A nanobody against a polymerase nucleotidyl transferase domain

The starting design was a 112-residue nanobody set against a polymerase nucleotidyl transferase domain-containing protein, which it met with both CDR and framework residues. Plausible as they may be, all the structures and binding effects described here were computed, and none was measured. Numbering runs sequentially along each chain, without an antibody scheme.

Target sequence: MAKRKVKAAVEFLERCLREGGVTPSKIILFGSQAKGKATKESDIDVVIISEDFRNKDILERAAMTKDAEIRTLKKFMIPLDIITLTPEENNTSLIAAYAKMPGPSLSNKPSD

Starting nanobody: EVQLVESGGGLVQAGGSLRLSCVASGITIRNGRLAWYRQPPGNERDWVATITDRGTTYADSVKGRFTVSRDNAKNTLYLQMNSLEPEDTATYYCWDINNSIWGQGTLVTVSS

Folding the sequences together gives this model.
Amino acid sequence: MAKRKVKAAVEFLERCLREGGVTPSKIILFGSQAKGKATKESDIDVVIISEDFRNKDILERAAMTKDAEIRTLKKFMIPLDIITLTPEENNTSLIAAYAKMPGPSLSNKPSD
Amino acid sequence: EVQLVESGGGLVQAGGSLRLSCVASGITIRNGRLAWYRQPPGNERDWVATITDRGTTYADSVKGRFTVSRDNAKNTLYLQMNSLEPEDTATYYCWDINNSIWGQGTLVTVSS
């Protein structure tokens, strides 16, 4: 998988999120794409961190990100695996679990 | 079922103003996540503005000239367009982000 295509897909995802009223404070790429071990069938694994997810359950968060996910899939033909967190959730148990994953990407990668 | 119906499009001279309406049924505008998009002839749809419970945001190209508002009593979203330019010529669509529902569109033509 070309790194430029993945970067473009994540940038497009962020644009679609903002157009849909979700303002990410951070988007973190992880998994095989983050470690440069992606195959042609690899998903793009991302964590979207936003204050807009406060007081939203899993189904609401899925609805809030669905349009951006579908538009990105249609444009780049790369499946996305999306995890949604508030900044508070990111600072707690998920950070500890995530830090133990092989080769996780650093935060702030698609900060624009 | 959810429906969005746009109206108010037409032919207007450059420098003029126009107000578009988007009447919603099957959802309530009060706390909806809604956007305006436009599709210039022969081009892709462009984001114009979004309204959520956190406020409104605008594309740079329309900021200061276009204003989104809603009338909860009429369950209607408005787009007030001032200082229109020929580049604003497009079909304008109302979009319900959470339900992925588009309106049918209303054509705005700005003549020089």

The nanobody lay across the end of one target helix, at E19 and G20, and a second helical stretch bearing M64, D67 and R71. Its CDR1 residue R33 hydrogen-bonded to the backbone of target G20 and M64 and rested against M64. Binder Y37, W47 and T50 clustered around target E19, with Y37 hydrogen-bonding to target E19 and R71, and T50 to the E19 backbone. In CDR2, R54 formed a salt bridge with target D52. In CDR3, W95 leaned on target D67 and I97 on target G20.

Each round mutated the best design so far, the template, which was replaced only when a variant outranked it.

Round 1 introduced D53N, which may have made the binder less potent than the template. Binder D53, in CDR2, had only grazed target K56, and the variant could not be placed reliably. Asparagine keeps the shape of aspartate without its charge, so an attraction to the lysine may have been lost.

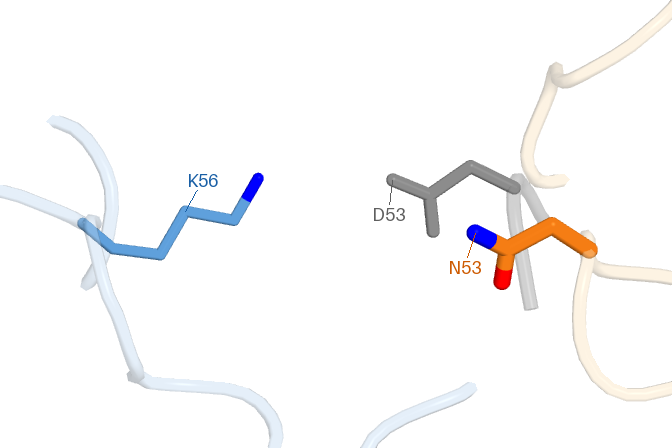
D53N beside target K56, with the old side chain in gray, the new one in orange and target residues in blue. Dashes in these pictures mark polar contacts in a single prediction; a bond that most other predictions lack is treated as absent in the text.

Round 2 tried R33L, and the binder was predicted to be looser than the template. No dependable pose emerged. Leucine could in principle cover target M64, but its side chain cannot donate arginine's hydrogen bonds to the backbone of target G20 and M64, which probably explained the loss.

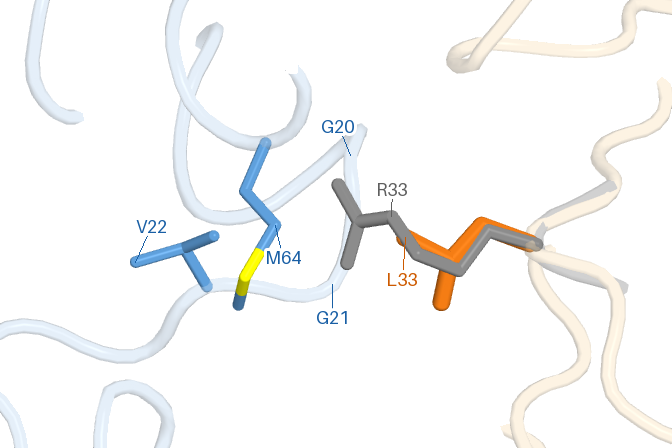
R33L laid onto the earlier design's pose, with target G20, G21, V22 and M64.

Round 3 paired T52I with S100A, and in a word the prediction was worse. Binder T52 had brushed target G21, and S100, in CDR3, had brushed target K66. Both mutations removed a hydroxyl and the pose became uncertain, but such faint contacts did not reveal why.

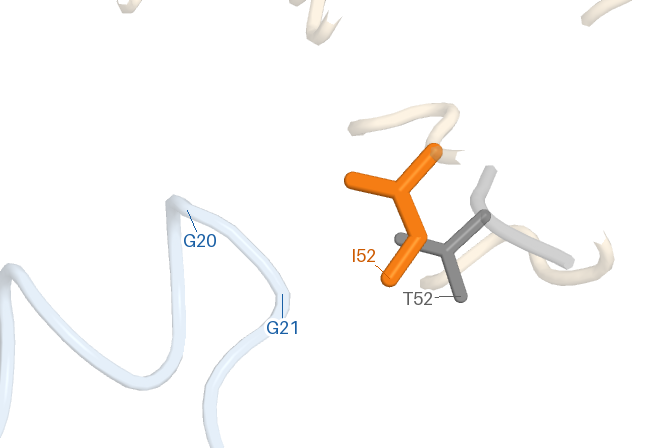
T52I near target G20 and G21.

In round 4, the predicted effect of R54T and I97G on binding was a large improvement, and the pair entered the template. Binder T54 gave up the salt bridge to target D52, while G97 left target G20 and only skimmed A63 and M64. The nanobody shifted, pressing R33 against target G20, G21 and V22, although R33 lost its bond to the M64 backbone and binder Y37 lost its bonds to target E19 and R71. Smaller side chains may have permitted a better seating, but neither mutation could be credited separately.

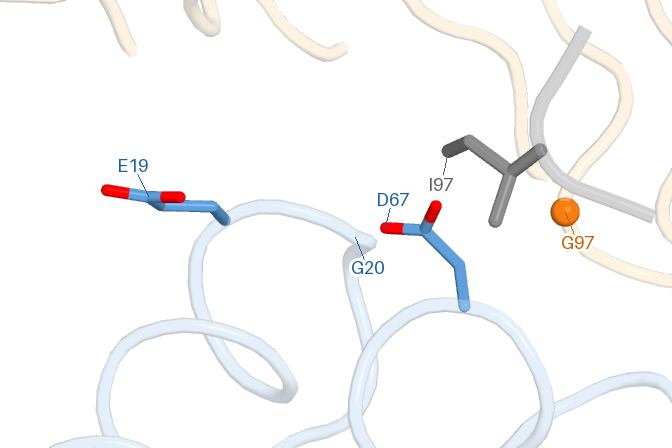
I97G with target E19, G20 and D67.

Round 5 brought G55K, which may have made the binder more potent, and it was carried forward. Glycine at this CDR2 position had made no lasting contact. The lysine lay along target G21, hydrogen-bonded to its backbone and to T23, and formed a salt bridge with target D52. A long, flexible chain with a positive tip seemed well suited to spanning that loop and reaching the acid. The pose moved again: binder R33 eased off target G21 and V22 and bonded to the A63 backbone, while binder Y37 regained target E19.

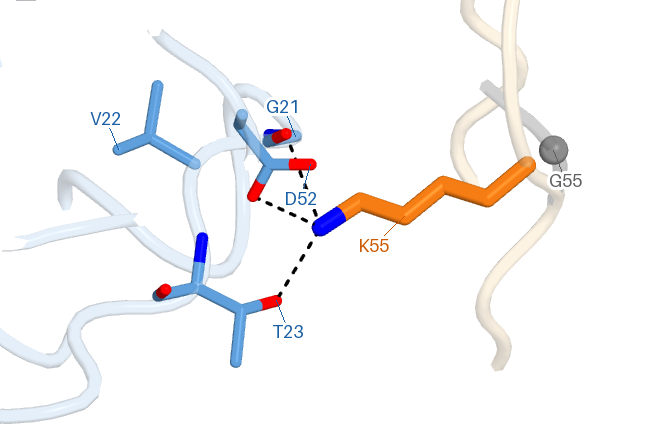
G55K with target G21, V22, T23 and D52, the old binder laid onto the new pose.

Round 6 combined R33F and N98P, leaving a binder likely much looser than the template and without a credible pose. Phenylalanine could not reproduce the bonds from binder R33 to the backbone of target G20 and A63. Binder N98 had been only marginally in touch with target A63, but proline may also have constrained CDR3.

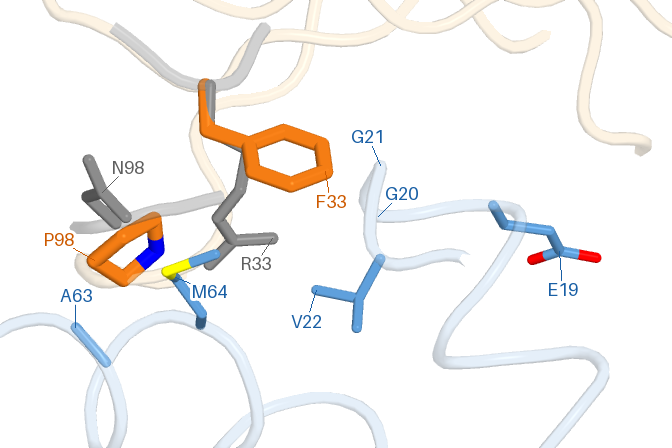
R33F and N98P laid onto the earlier design's pose, with target residues including G20, A63 and M64.

Round 7 made the reversion G97I, and the one-word prediction was worse. The isoleucine settled against target G20 and D67, and binder R33 recovered its bond to the target M64 backbone. However, binder W95 came away from those same G20 and D67, and binder T52 from target G21. In this setting the added bulk may have cost its neighbors more than it contributed.

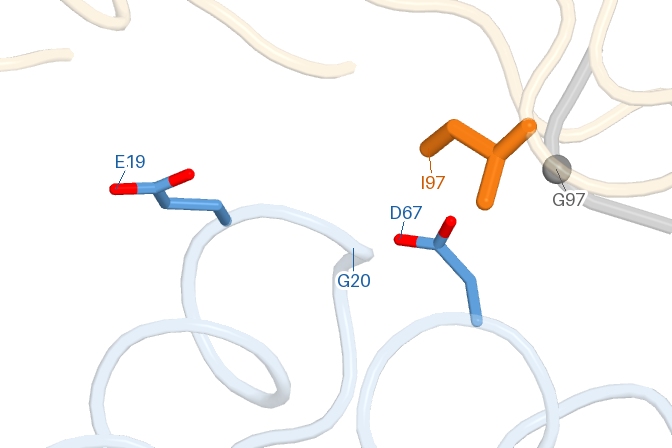
G97I with target E19, G20 and D67.

In round 8, the computed effect of R33S and K55S was a large reduction in binding, with no trustworthy pose. Serine is polar but short. It presumably could neither span the target G20 and A63 backbones from binder position 33 nor reach target T23 and D52 from position 55, though the two losses could not be separated.

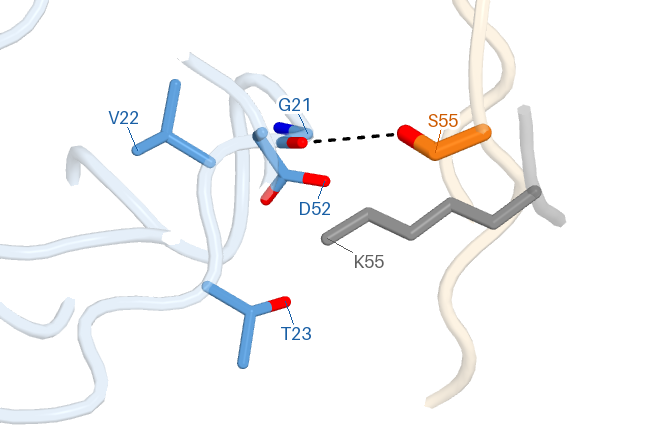
K55S with target G21, V22, T23 and D52.

Round 9 joined G97I to S100D, which may have made the binder more potent, and both went into the template. Binder I97 again lay against target G20 and D67, but this time W95 lost only G20. Binder R33 added a salt bridge to target D67 and a bond to the M64 backbone, and binder Y37 recovered target R71. Comparison with round 7 pointed to S100D as the difference. Neither serine nor aspartate at 100 held a stable target contact, so its influence was presumably indirect.

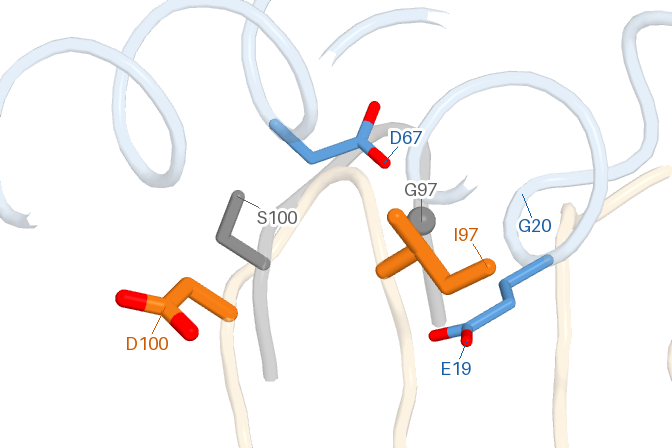
G97I and S100D with target E19, G20 and D67.

Round 10 tested R33K with T50I, and the binder came out as likely far looser, with its placement unresolved. Lysine retained the charge but lacked the broad guanidinium group with which binder R33 had engaged target D67 and the backbone of G20, A63 and M64. Isoleucine, meanwhile, removed the hydroxyl of binder T50, whose hydrogen bond went to the target E19 backbone. Either could have been responsible.

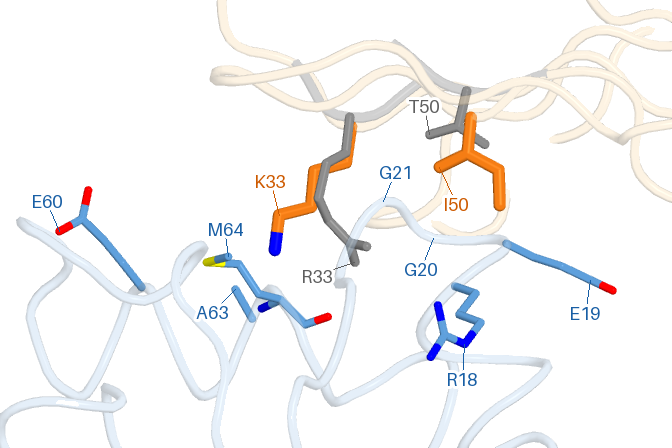
R33K and T50I laid onto the earlier design's pose, with target residues including E19, G20, A63 and M64.

Round 11 made T57Q and N98L, for which the prediction, in short, was much worse. Binder T57, in CDR2, had just skirted target R18 and G21, whereas glutamine hydrogen-bonded to the R18 backbone and T23. Binder L98 went beyond asparagine's light touch to nestle against target A63 and M64. Binder Y37 stopped packing against target E19, but the contacts hardly explained so large a fall.

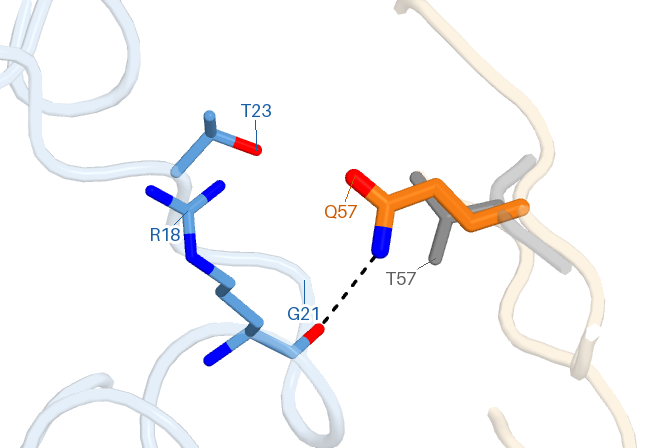
T57Q with target R18, G21 and T23.

In round 12, the modelled effect of R33S and K55H was a steep reduction in binding, and no reliable pose was found. Serine again stood in for the arginine that had tied the binder to both target helices. Histidine, shorter than lysine and mostly neutral, was probably a poor partner for target D52, although its own cost remained unknown.

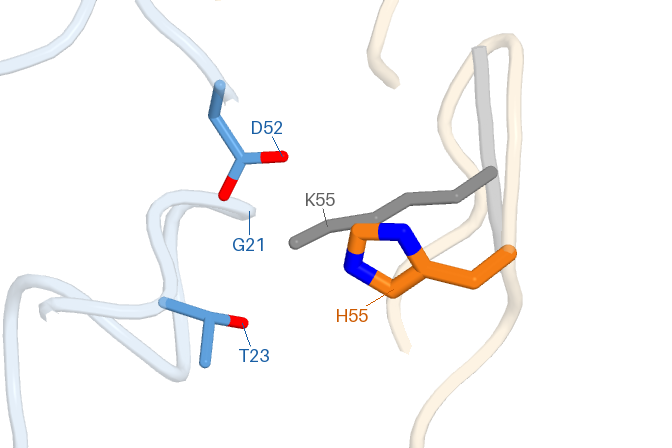
K55H with target G21, T23 and D52.

Round 13 used T50I and T52S, which may have made the binder far less potent than the template. The pose was again uncertain. Binder T52 had only brushed target G20 and G21, whereas T50 had rested on G20 and bonded to the E19 backbone. That made T50I the likelier cause, without clearing T52S.

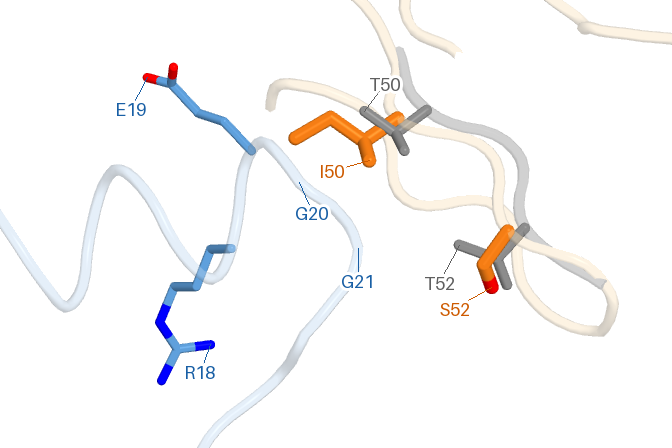
T50I and T52S laid onto the earlier design's pose, with target R18, E19, G20 and G21.

Round 14 tried K55R with N98S, giving a binder likely looser than the template. Binder R55 kept the salt bridge to target D52 but not lysine's contacts with target G21 and T23, and S98 lost the faint touch on target A63. Binder T50 and W95 also slipped off target G20 and D67, respectively. Charge alone seemed not to reproduce the lysine's fit, though N98S may have shared the cost.

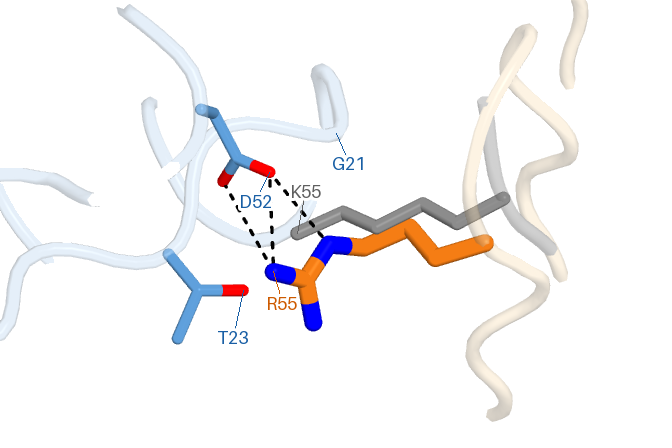
K55R with target G21, T23 and D52.

Round 15 introduced T50L alone, and the prediction, put briefly, was far worse. The variant had no well-defined pose. Leucine is larger than threonine and has no hydroxyl, so it probably forfeited the bond to the target E19 backbone and may have crowded G20. The result agreed with both earlier variants carrying T50I.

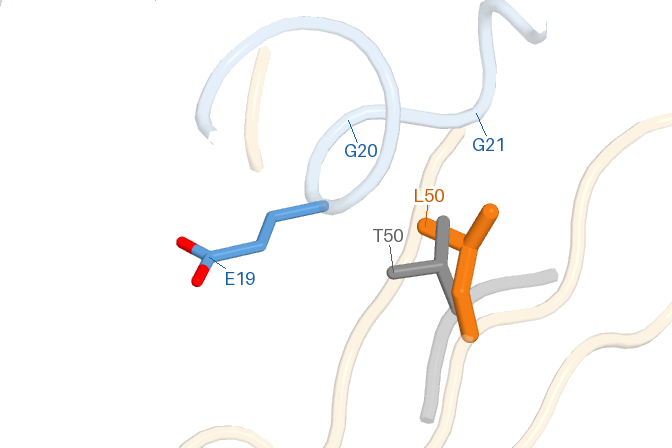
T50L with target E19, G20 and G21.

In round 16, the predicted effect of I97S was a large reduction in binding. Serine scarcely reached target G20 and D67, which isoleucine had covered. Binder R33 lost its salt bridge to D67, T50 left G20, and binder D100 came close to the like charge of target D67. Since glycine had served well alongside S100, the need for bulk at 97 may have been specific to the template carrying D100.

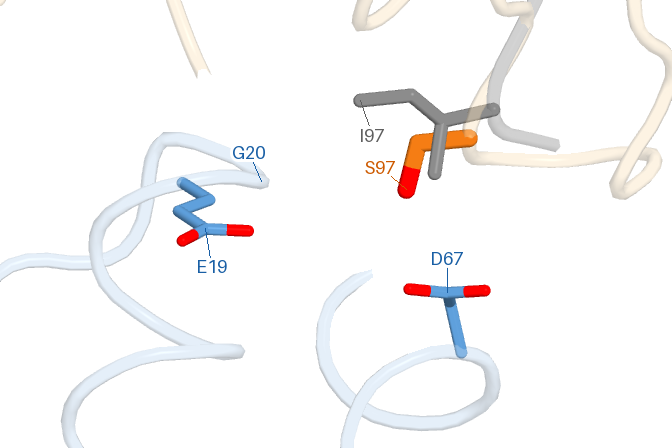
I97S with target E19, G20 and D67.

Round 17 combined T52D and D53Q, which may have made the binder less potent. The new aspartate at binder position 52 only grazed target G21. Binder D53 had by now formed a salt bridge with target K56, and glutamine made no persistent contact in its place. Binder K55 also lost target T23, and I97 lost target G20. As in round 1, neutralizing position 53 was a plausible cause, though T52D could have contributed.

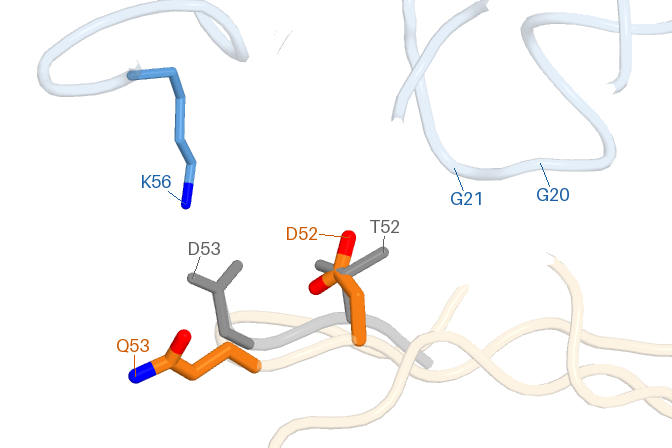
T52D and D53Q with target G20, G21 and K56.

Round 18 made R33G, and the binder was expected to be much looser than the template. Glycine retained none of the arginine's contacts with target G20, A63, M64 and D67. Binder Y37 also lost its packing against target E19 and its bond to R71, and binder T50 left target G20. The arginine therefore appeared to hold neighboring parts of the interface in place as well.

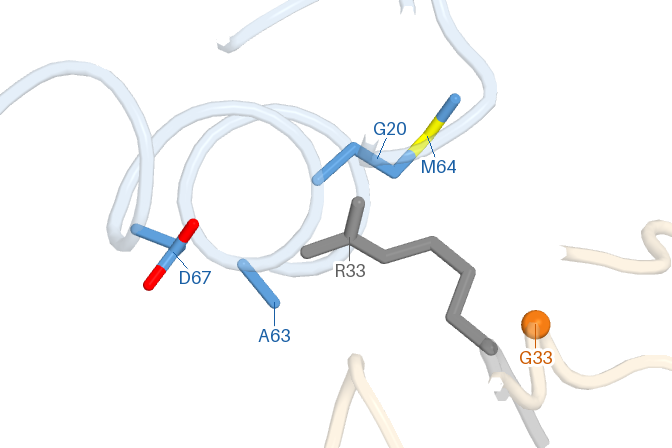
R33G with target G20, A63, M64 and D67.

Round 19 paired T57N with I97F, and the prediction, in brief, was much worse. Binder N57 turned a glancing contact into a hydrogen bond with the target R18 backbone, and F97 spread from target G20 and D67 onto E19. Yet binder R33 lost its bond to the target M64 backbone and W95 left target D67. The ring may have been too bulky for its neighbors, but T57N was not tested separately.

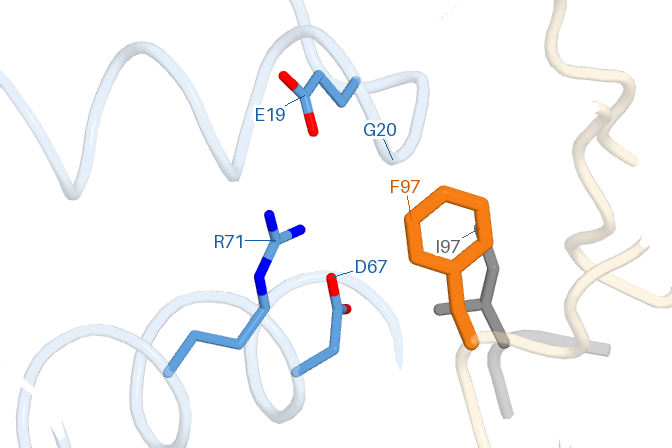
I97F with target E19, G20, D67 and R71.

The best design overall was the template from round 9, with a confidently modelled interface and predicted binding far better than the start. It carried R54T, G55K and S100D, with position 97 back at its original isoleucine.

Final nanobody: EVQLVESGGGLVQAGGSLRLSCVASGITIRNGRLAWYRQPPGNERDWVATITDTKTTYADSVKGRFTVSRDNAKNTLYLQMNSLEPEDTATYYCWDINNDIWGQGTLVTVSS

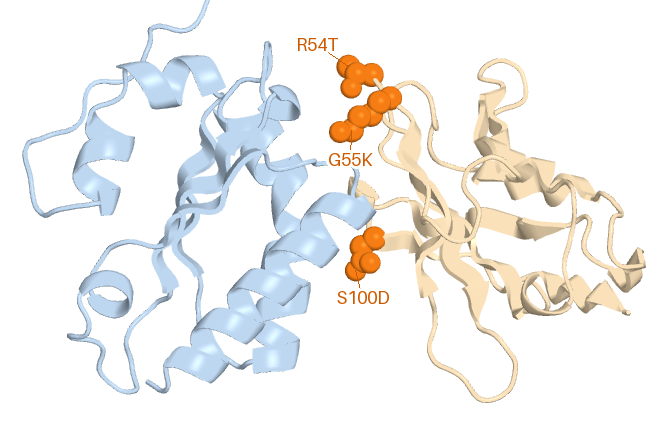
The whole final complex, with the target in pale blue, the binder in pale orange and side chains that differ from the start as orange spheres.

For this target, the predictions favored polar side chains able to reach exposed backbone. Chief among them was arginine at binder position 33, bonding to target G20, A63 and M64 and pairing with D67; every variant that replaced it fared worse. They favored a small hydroxyl-bearing residue, threonine, at binder 50 for the target E19 backbone, flanked by the framework aromatics Y37 and W47, which were never varied. In CDR2 they favored complementary charges, with lysine at binder 55 running past target G21 and T23 to D52, and aspartate at binder 53 facing target K56. Beside binder W95, isoleucine at 97 was preferred for covering target G20 and D67 when accompanied by D100, while glycine did better with S100. Binder T54 belonged to the favored combination without a demonstrated role of its own.

The predictions argued against hydrophobic replacements at binder 33 or 50, shortening the side chain at 33, neutralizing 53, and serine at 97 alongside D100. Variants that replaced K55 or enlarged 57 or 97 beyond threonine and isoleucine also fared poorly, though always with a second mutation present. New contacts at the margins were not enough when those around target E19, G20 and D67 were disturbed.